Researcher: The target is the DUF2187 domain-containing protein from unclassified Spounavirinae, and these are the two sequences.
Target: MYHGNVEVRVSAFVTQEPEGKVELVVGDTYILLDRKGKYQFGRILELYDTHVIMQESDVQGAFTVYYVDIVRVVQRKEQTYERVSAQEG
Starting binder: RRRRRLRRNLPRRLRRFLRRRLREIRRRYHVPIDWDSIDIEVEEDEDEGTLEIIVYRKGGPIELKVRPRDIQ

Modeller: All structures here are computed, and each binding change reflects how a structure prediction model rates that variant's interface; nothing is measured.

Researcher: Take the starting binder as the reference. Could you assess whether Phe17 to Leu, Arg57 to Val and Glu63 to Leu together make it a better or a worse binder?

Modeller: A much worse binder, by prediction. In the reference, Phe17 on helix 1 rests against target Val6, the Arg57 side chain on strand 3 hydrogen-bonds to the backbone of target Ser11, and Glu63 on strand 4 pairs with target Arg9 through both backbone and charge. The variant gets no reliable placement, so its new contacts are unknown. One likely factor is that leucine cannot replace Glu63's charge, but the three mutations are not separated. The reference stays.

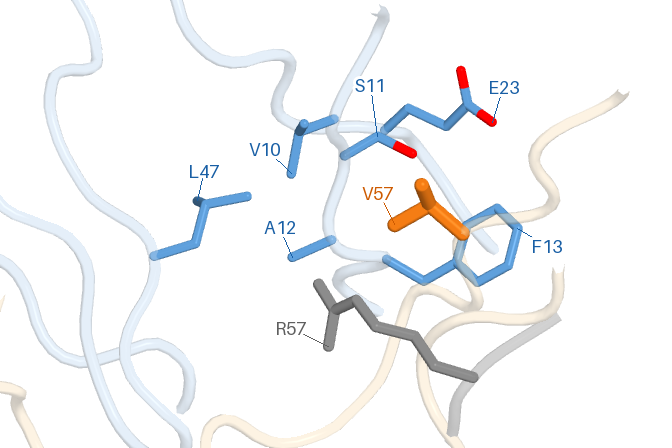
Arg57 to Val, variant laid onto the earlier pose, near target Val10, Ser11, Ala12, Phe13, Glu23 and Leu47; old side chain gray, new one orange, target residues blue. Throughout, dashed lines are the polar contacts of just the one model drawn; some don't hold up in repeat predictions, and the text doesn't count them.

Researcher: What would you expect if Val31 to Ile, Glu63 to Tyr and Arg67 to Leu were applied to the reference?

Modeller: Expect much weaker binding. Val31, in the loop after helix 1, packs against target Val10 and shares a backbone hydrogen bond with target Leu47. Arg67 only grazes target Asn5. Glu63 again loses its charge, and tyrosine cannot form the salt bridge to Arg9, which may contribute. The model finds no trustworthy pose, so blame can't be assigned. The reference is unchanged.

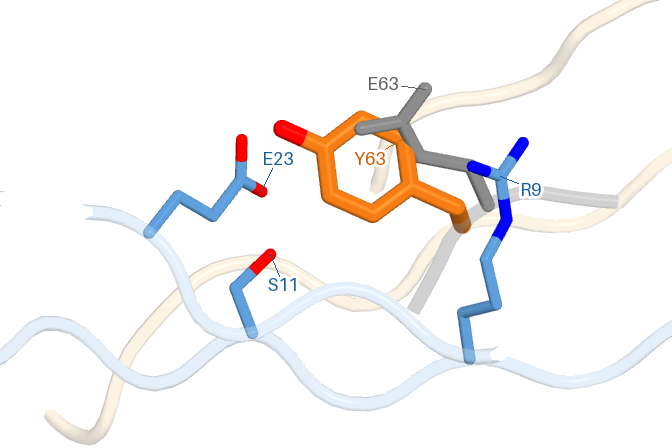
Glu63 to Tyr, near target Arg9, Ser11 and Glu23.

Researcher: True or false: with Ile25 to Leu, Pro61 to Lys and Val66 to Ile, the binder no longer binds as well as the reference?

Modeller: False; it is predicted to bind better. Helix residue 25 touched target Val8 and now reaches Val10 too. On strand 4, Lys61 keeps Pro61's backbone bonds to target Ser11 and its packing on Phe13, and adds a salt bridge to target Glu23, despite sitting near the like-charged Arg9. Ile66 still covers Val6, though Phe17 lets go of it. The new salt bridge is a plausible source of the gain, but the three arrive together. All three carry forward into the new reference.

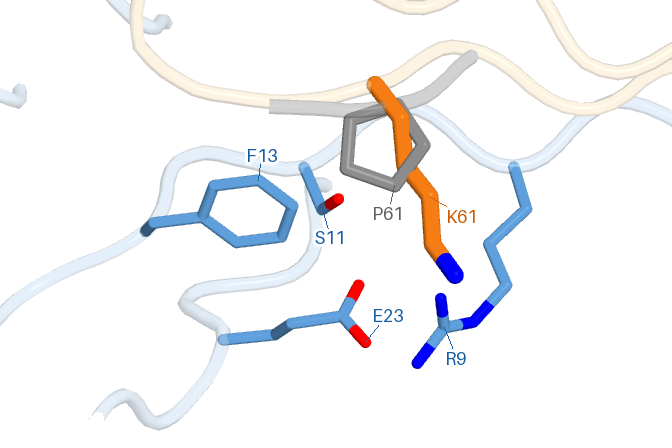
Pro61 to Lys, near target Arg9, Ser11, Phe13 and Glu23.

Researcher: Should I expect Lys61 to Pro, Ile66 to Thr and Arg67 to Pro to leave binding intact, or change it?

Modeller: Change it, greatly for the worse, by prediction. The binder lands in a different pose: Pro61 is merely near target Val71, Thr66 near Tyr39, and Pro67 packs on Ile31 and Tyr39. The contacts with Ser11, Glu23 and Val6 are gone. Proline 61 was present in the starting binder, so it is unlikely to be the whole story; threonine's smaller, more polar side chain may suit Val6 poorly. The reference stays.

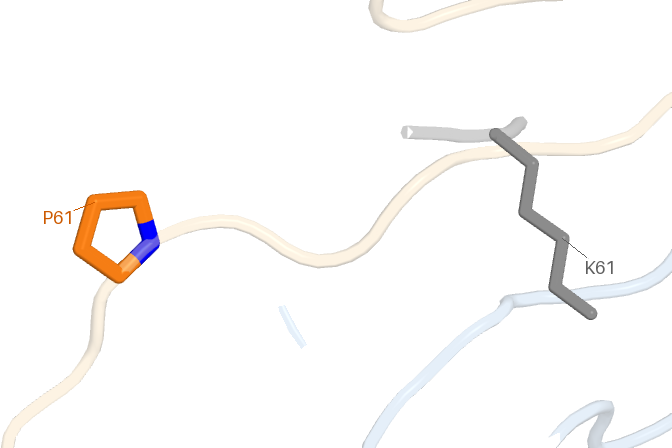
Lys61 to Pro, with the old binder laid onto the new pose; no target residue is close enough to be drawn.

Researcher: Could you assess whether Ile62 to Val with Lys65 to Arg makes the reference a better or a worse binder?

Modeller: A far worse one, as modelled. Both residues are on strand 4: Ile62 packs against target Val10, while Lys65 pairs by backbone with target Glu7 and lies against it. Each swap is mild, one greasy residue for another and one positive charge for another. With no dependable pose for the variant, the contacts don't explain so large a drop. Neither mutation is kept.

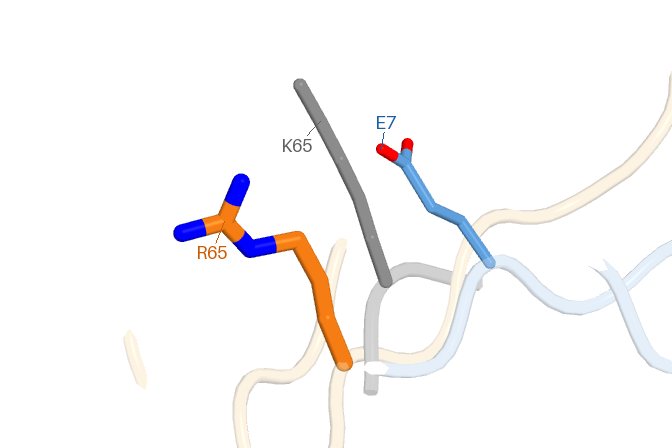
Lys65 to Arg, variant laid onto the earlier pose, near target Glu7.

Researcher: What would you expect from Arg21 to Glu, Arg57 to Tyr and Lys65 to Arg?

Modeller: Expect stronger binding, probably. Tyr57 takes over the side-chain hydrogen bond to the Ser11 backbone, and Arg65 keeps its backbone pairing with Glu7 while gaining a salt bridge to it. Residue 21, on helix 1, only skims the target near His3. Val31 loses its contacts with Val10 and Leu47, so the gain has a cost. Opposite charges at 65 and Glu7 may help, though no single mutation can be credited. Arg65 is evidently acceptable in this setting. All three join the reference.

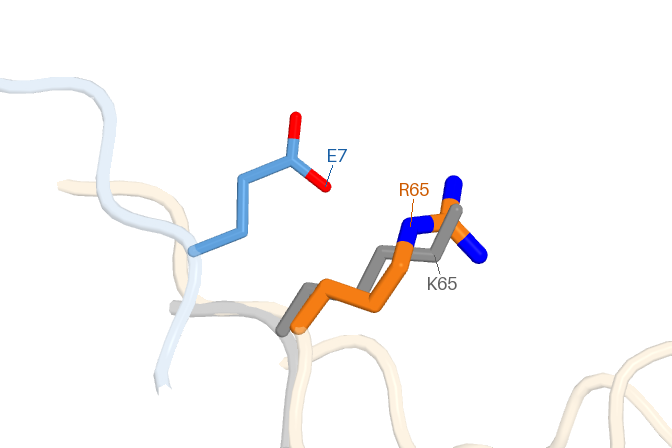
Lys65 to Arg, near target Glu7.

Researcher: True or false: with Leu25 to Ile and Pro68 to Glu, the binder no longer binds as well as the reference?

Modeller: False; the prediction is better binding. Ile25 keeps Val8 and Val10 but gives up His3. Residue 68, in the loop after strand 4, has no steady target contact before or after. Elsewhere, Tyr29 packs on Val10, His30 hydrogen-bonds to Glu46 and Leu64 reaches Val8, while Arg65 loses its salt bridge to Glu7. The contacts don't show which mutation is responsible. Both carry forward, returning position 25 to its original isoleucine.

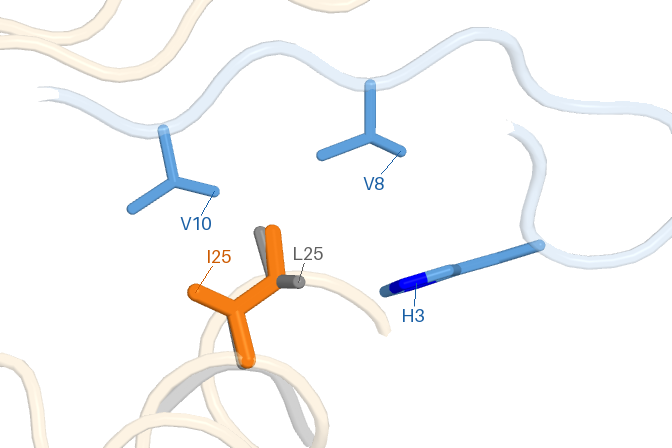
Leu25 to Ile, near target His3, Val8 and Val10.

Researcher: Should I expect Ile25 to Val and Asp70 to Ile to leave binding intact, or change it?

Modeller: Change it, much for the worse, by prediction. Val25 holds Val10 but loses Val8, and residue 70, in the C-terminal loop, loses its packing on target Asn5. The pose shifts: Arg28 drops its contacts with His3, and Tyr29 leaves Met1. Valine is shorter than isoleucine and may simply fill less of the space, but Asp70's change is mixed in. The reference holds.

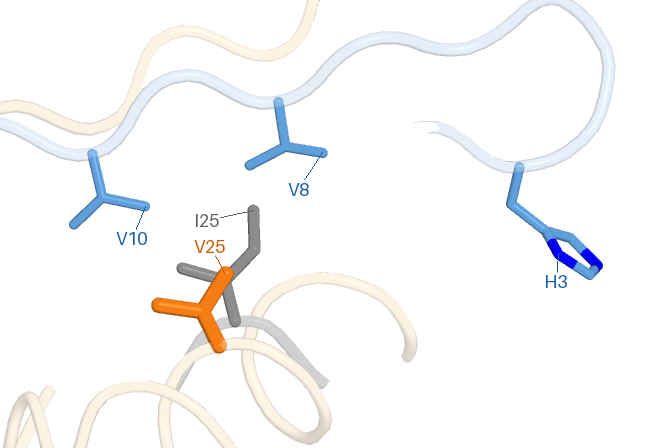
Ile25 to Val, near target His3, Val8 and Val10.

Researcher: Could you assess Pro32 to Lys, Tyr57 to Phe and Asp70 to Gln: a better or a worse binder?

Modeller: Much worse, by prediction. Pro32 packs on target Asp49, Tyr57 hydrogen-bonds to the Ser11 backbone, and Asp70 packs on Asn5. Phenylalanine has no hydroxyl, so it cannot keep that hydrogen bond, a possible part of the loss. The variant has no reliable pose, and the shares of the other two are unknown. The reference remains.

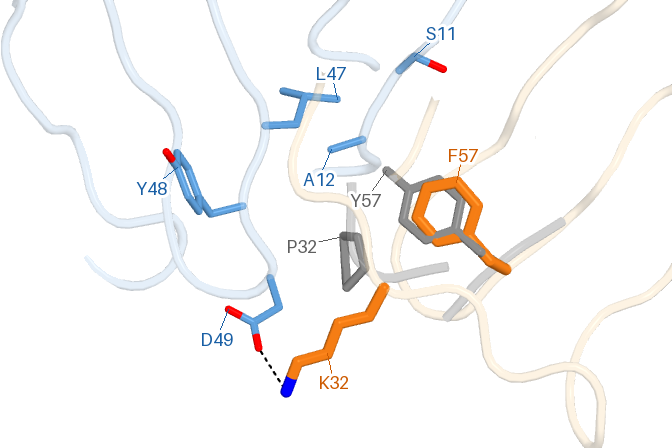
Pro32 to Lys and Tyr57 to Phe, near target Ser11, Ala12, Leu47, Tyr48 and Asp49.

Researcher: What would you expect if Ile62 became Arg and Glu63 became Val?

Modeller: Expect far weaker binding. Ile62 packs on Val10, and Glu63 has its backbone pairing and salt bridge with Arg9, although it also lies near the like-charged Glu23. These mutations put a charge where the greasy contact was and a greasy residue where the charge was, which probably suits neither neighbour. No firm pose emerges to test that. The reference stays.

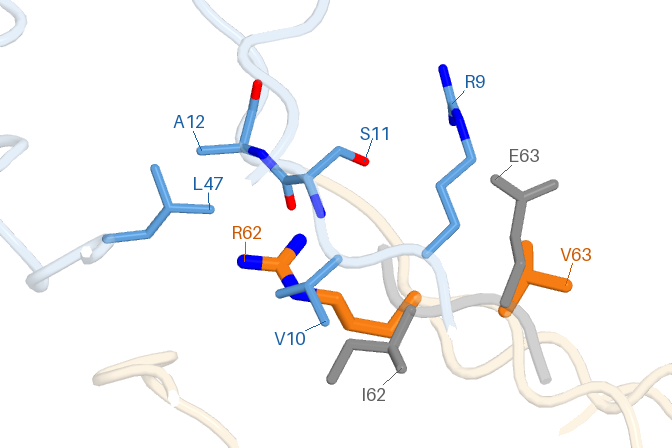
Ile62 to Arg and Glu63 to Val, variant laid onto the earlier pose, near target Arg9, Val10, Ser11, Ala12 and Leu47.

Researcher: True or false: with Glu21 to Ala and Gly60 to Ser, the binder no longer binds as well as the reference?

Modeller: True; it is predicted to bind much less well. Both positions touch the target only lightly, Glu21 near His3 and Val6, Gly60 near Ser11, Ala12 and Phe13. Serine adds bulk where glycine has no side chain, which might matter on strand 4, but these slight contacts don't really account for the size of the loss. The model offers no solid pose. Neither mutation is adopted.

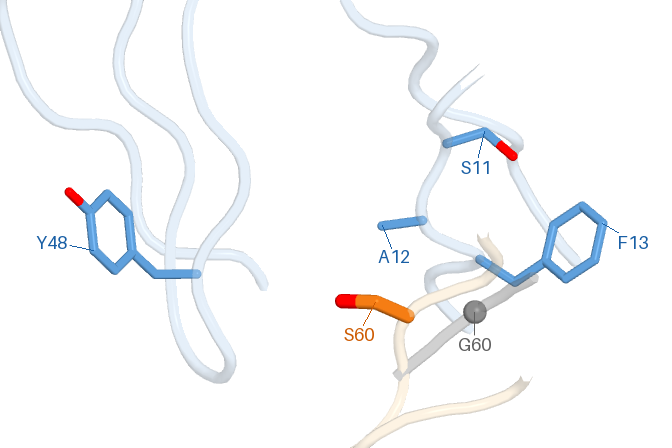
Gly60 to Ser, near target Ser11, Ala12, Phe13 and Tyr48.

Researcher: Should I expect Tyr57 to Trp and Arg65 to Lys to leave binding intact, or change it?

Modeller: Leave it about intact, by prediction. Trp57 keeps the hydrogen bond to the Ser11 backbone and adds packing on Ala12 and Leu47; Lys65 keeps its backbone pairing with Glu7. Val31 regains its backbone bond to Leu47 and Pro32 touches Tyr48, but His30 loses its hydrogen bond to Tyr48. Tryptophan, like tyrosine, is a large aromatic that can hydrogen-bond, which may be why it fits. With no clear gain, the reference keeps Tyr57 and Arg65.

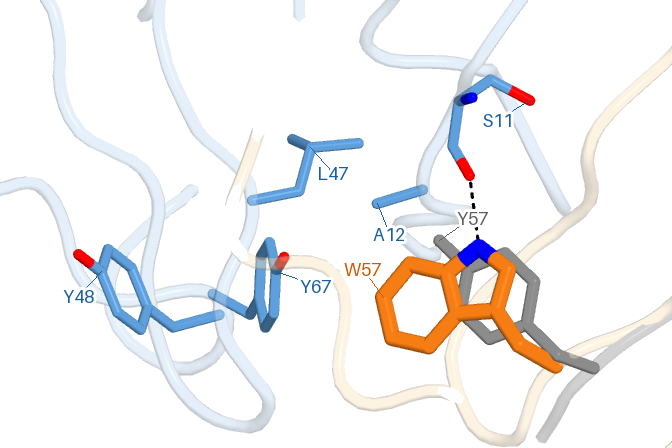
Tyr57 to Trp, near target Ser11, Ala12, Leu47, Tyr48 and Tyr67.

Researcher: Could you assess whether Gly59 to Phe and Lys61 to Phe make a better or a worse binder?

Modeller: A far worse one, as predicted. Phe59, in the loop before strand 4, keeps its backbone bond to Phe13 and packs on Ala12, Tyr48, Asp49 and Tyr67. Phe61 still pairs with Ser11 and touches Phe13 and Glu23, but loses one backbone hydrogen bond to Ser11 and the salt bridge to Glu23. More packing therefore doesn't ensure a better prediction; the missing positive charge may weigh more. The reference stands.

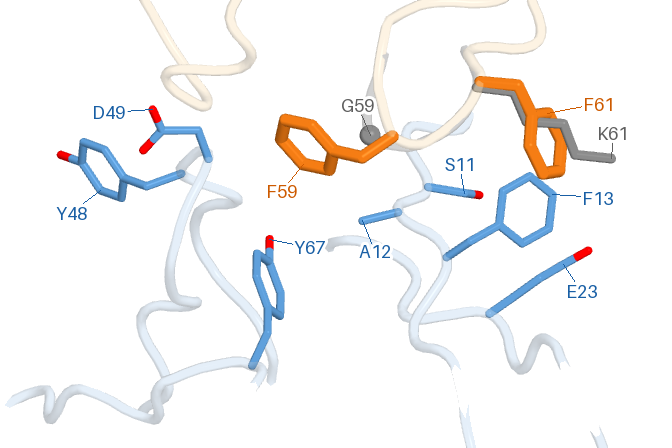
Gly59 to Phe and Lys61 to Phe, near target Ser11, Ala12, Phe13, Glu23, Tyr48, Asp49 and Tyr67.

Researcher: What would you expect from Tyr57 to Phe with Asp70 to Phe?

Modeller: Expect much weaker binding. Phe57 only brushes Ser11, its hydrogen bond gone, while Phe70 still packs on Asn5. Pro32 gains Tyr48 and Arg65 regains its salt bridge to Glu7, but Ile25 loses Val10, Arg28 loses its packing on His3, and Tyr29 loses its hydrogen bond to His3. The absent hydroxyl at 57 is a reasonable suspect, not a proven one. The reference is kept.

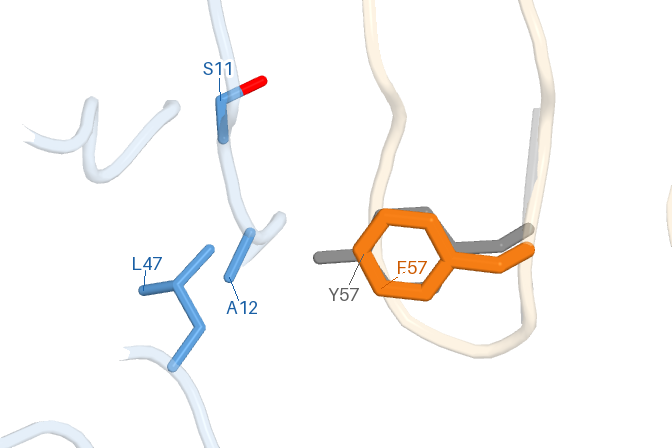
Tyr57 to Phe, near target Ser11, Ala12 and Leu47.

Researcher: True or false: with Tyr57 to Trp, Ile62 to Asn and Ile66 to Leu, the binder no longer binds as well as the reference?

Modeller: True; predicted binding falls sharply. Trp57 was tolerated alongside Lys65, so suspicion moves to the strand 4 pair: Ile62 packs on Val10 and Ile66 on Val6. Asparagine is polar and probably a poor partner for Val10. The variant's placement is too uncertain to confirm this or to clear Leu66. The reference stays.

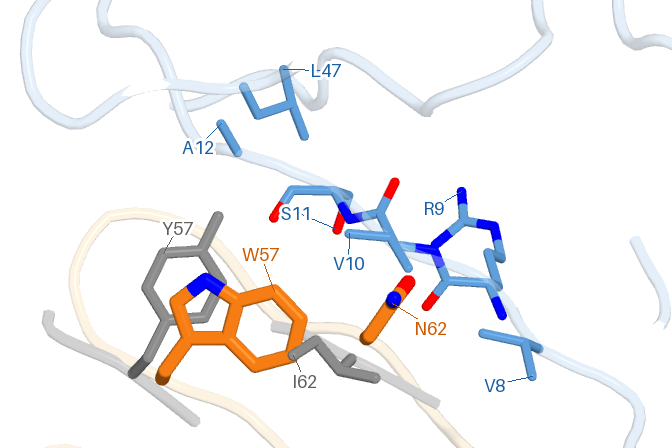
Tyr57 to Trp and Ile62 to Asn, variant laid onto the earlier pose, near target Val8, Arg9, Val10, Ser11, Ala12 and Leu47.

Researcher: Should I expect Glu63 to Gly, Arg65 to His and Asp70 to Leu to leave binding intact, or change it?

Modeller: Change it, strongly for the worse, by prediction. Glu63 holds Arg9, Arg65 pairs by backbone with Glu7, and Asp70 packs on Asn5. Glycine has no side chain to offer Arg9, a likely though unisolated part of the loss. No convincing pose is available, and the reference is unchanged.

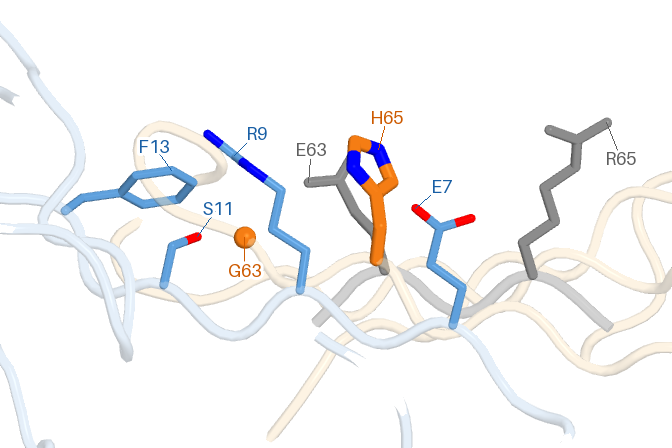
Glu63 to Gly and Arg65 to His, variant laid onto the earlier pose, near target Glu7, Arg9, Ser11 and Phe13.

Researcher: Could you assess Glu21 to Ala, Tyr29 to Phe and His30 to Asp: better or worse?

Modeller: Much worse, by prediction. At the end of helix 1, Tyr29 packs on Met1, His3, Val10 and Val26, hydrogen-bonds to His3 and pairs by backbone with Leu47. Next to it, His30 packs on and hydrogen-bonds to Glu46 and Tyr48. Aspartate would bring a negative charge beside Glu46, a probable problem, but without a dependable pose the three can't be told apart. The reference holds.

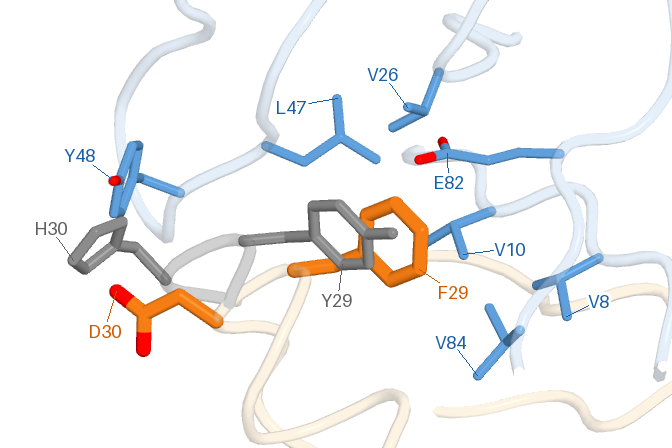
Tyr29 to Phe and His30 to Asp, near target Val8, Val10, Val26, Leu47, Tyr48, Glu82 and Val84.

Researcher: What would you expect if Gly59 became Ile and Lys61 became Arg?

Modeller: Expect roughly unchanged binding. Ile59 keeps the backbone bond to Phe13 and packs on Ala12, Asp49 and Tyr67. Arg61 retains all of Lys61's contacts, including the salt bridge to Glu23, presumably because the positive charge is preserved. Val31 gains Leu47, and His30 loses its hydrogen bond to Tyr48. The reference keeps Gly59 and Lys61.

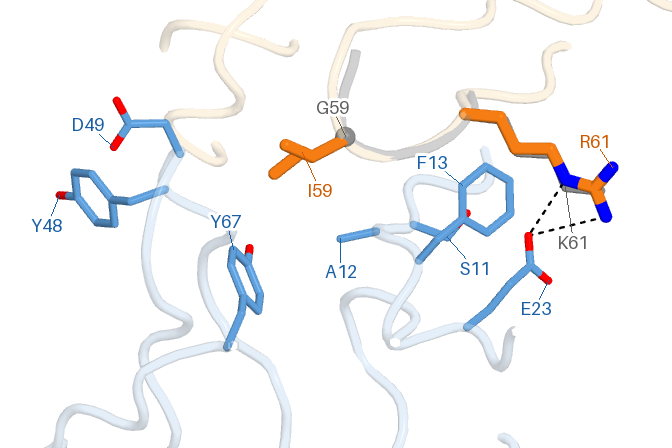
Gly59 to Ile and Lys61 to Arg, near target Ser11, Ala12, Phe13, Glu23, Tyr48, Asp49 and Tyr67.

Researcher: True or false: with Glu21 to Asp, Glu63 to Tyr and Leu64 to Lys, the binder no longer binds as well as the reference?

Modeller: True; binding is predicted to be far weaker. Glu63 loses its charge pairing with Arg9, and Leu64, which packs on Val6 and Val8, becomes a charged lysine that probably suits those valines badly. The model gives no clear pose, so the shares stay unknown. The reference is retained.

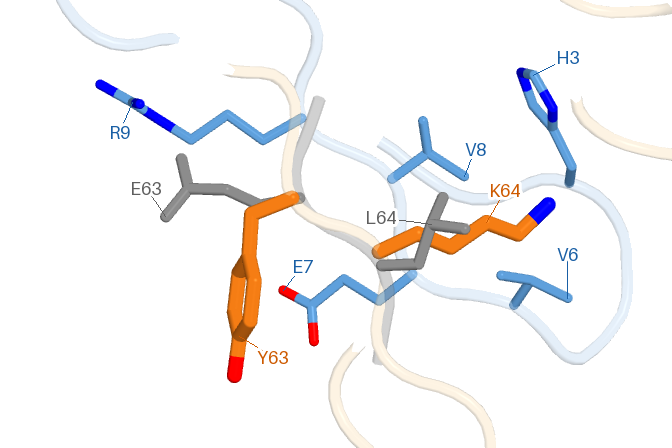
Glu63 to Tyr and Leu64 to Lys, variant laid onto the earlier pose, near target His3, Val6, Glu7, Val8 and Arg9.

Researcher: Which design is best overall, then?

Modeller: The one that has been the reference since Leu25 to Ile and Pro68 to Glu. It differs from the starting binder by Arg21 to Glu, Arg57 to Tyr, Pro61 to Lys, Lys65 to Arg, Val66 to Ile and Pro68 to Glu, and its predicted binding is far stronger.
Best design: RRRRRLRRNLPRRLRRFLRRELREIRRRYHVPIDWDSIDIEVEEDEDEGTLEIIVYYKGGKIELRIRERDIQ

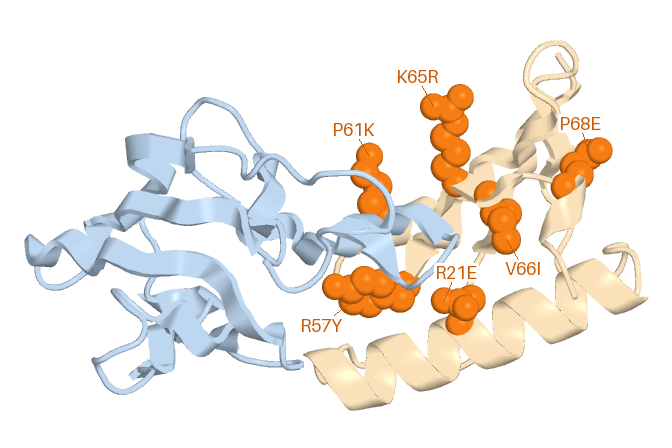
The whole final complex, target pale blue and binder pale orange, with side chains that differ from the start as orange spheres.

Researcher: What does this target want from a binder?

Modeller: The predictions favor a strand that pairs by backbone with the target from Glu7 to Ser11, carrying side chains matched to each neighbour. Position 63 wants glutamate for Arg9; leucine, tyrosine, valine and glycine all appear only in failing combinations. Position 61 favors lysine or arginine, which reach Glu23. Position 65 accepts either of those too, beside Glu7.

Greasy residues belong at 62, 64 and 66, over the target's valines. Keep isoleucine at 62, since even valine came with a large loss, and valine or isoleucine at 66. On the helix, position 25 takes isoleucine or leucine, while valine is doubtful. Tyr29 and His30 are best left alone.

Position 57 needs a side chain that can hydrogen-bond to the Ser11 backbone: arginine, tyrosine and tryptophan all do so, while phenylalanine cannot. Asp70 is also safer kept, as every replacement sits in a losing set.

Avoid polar or charged residues facing the valines, and avoid trading charge pairs for extra packing. Most of these mutations were made in groups, so these are leanings, not proofs.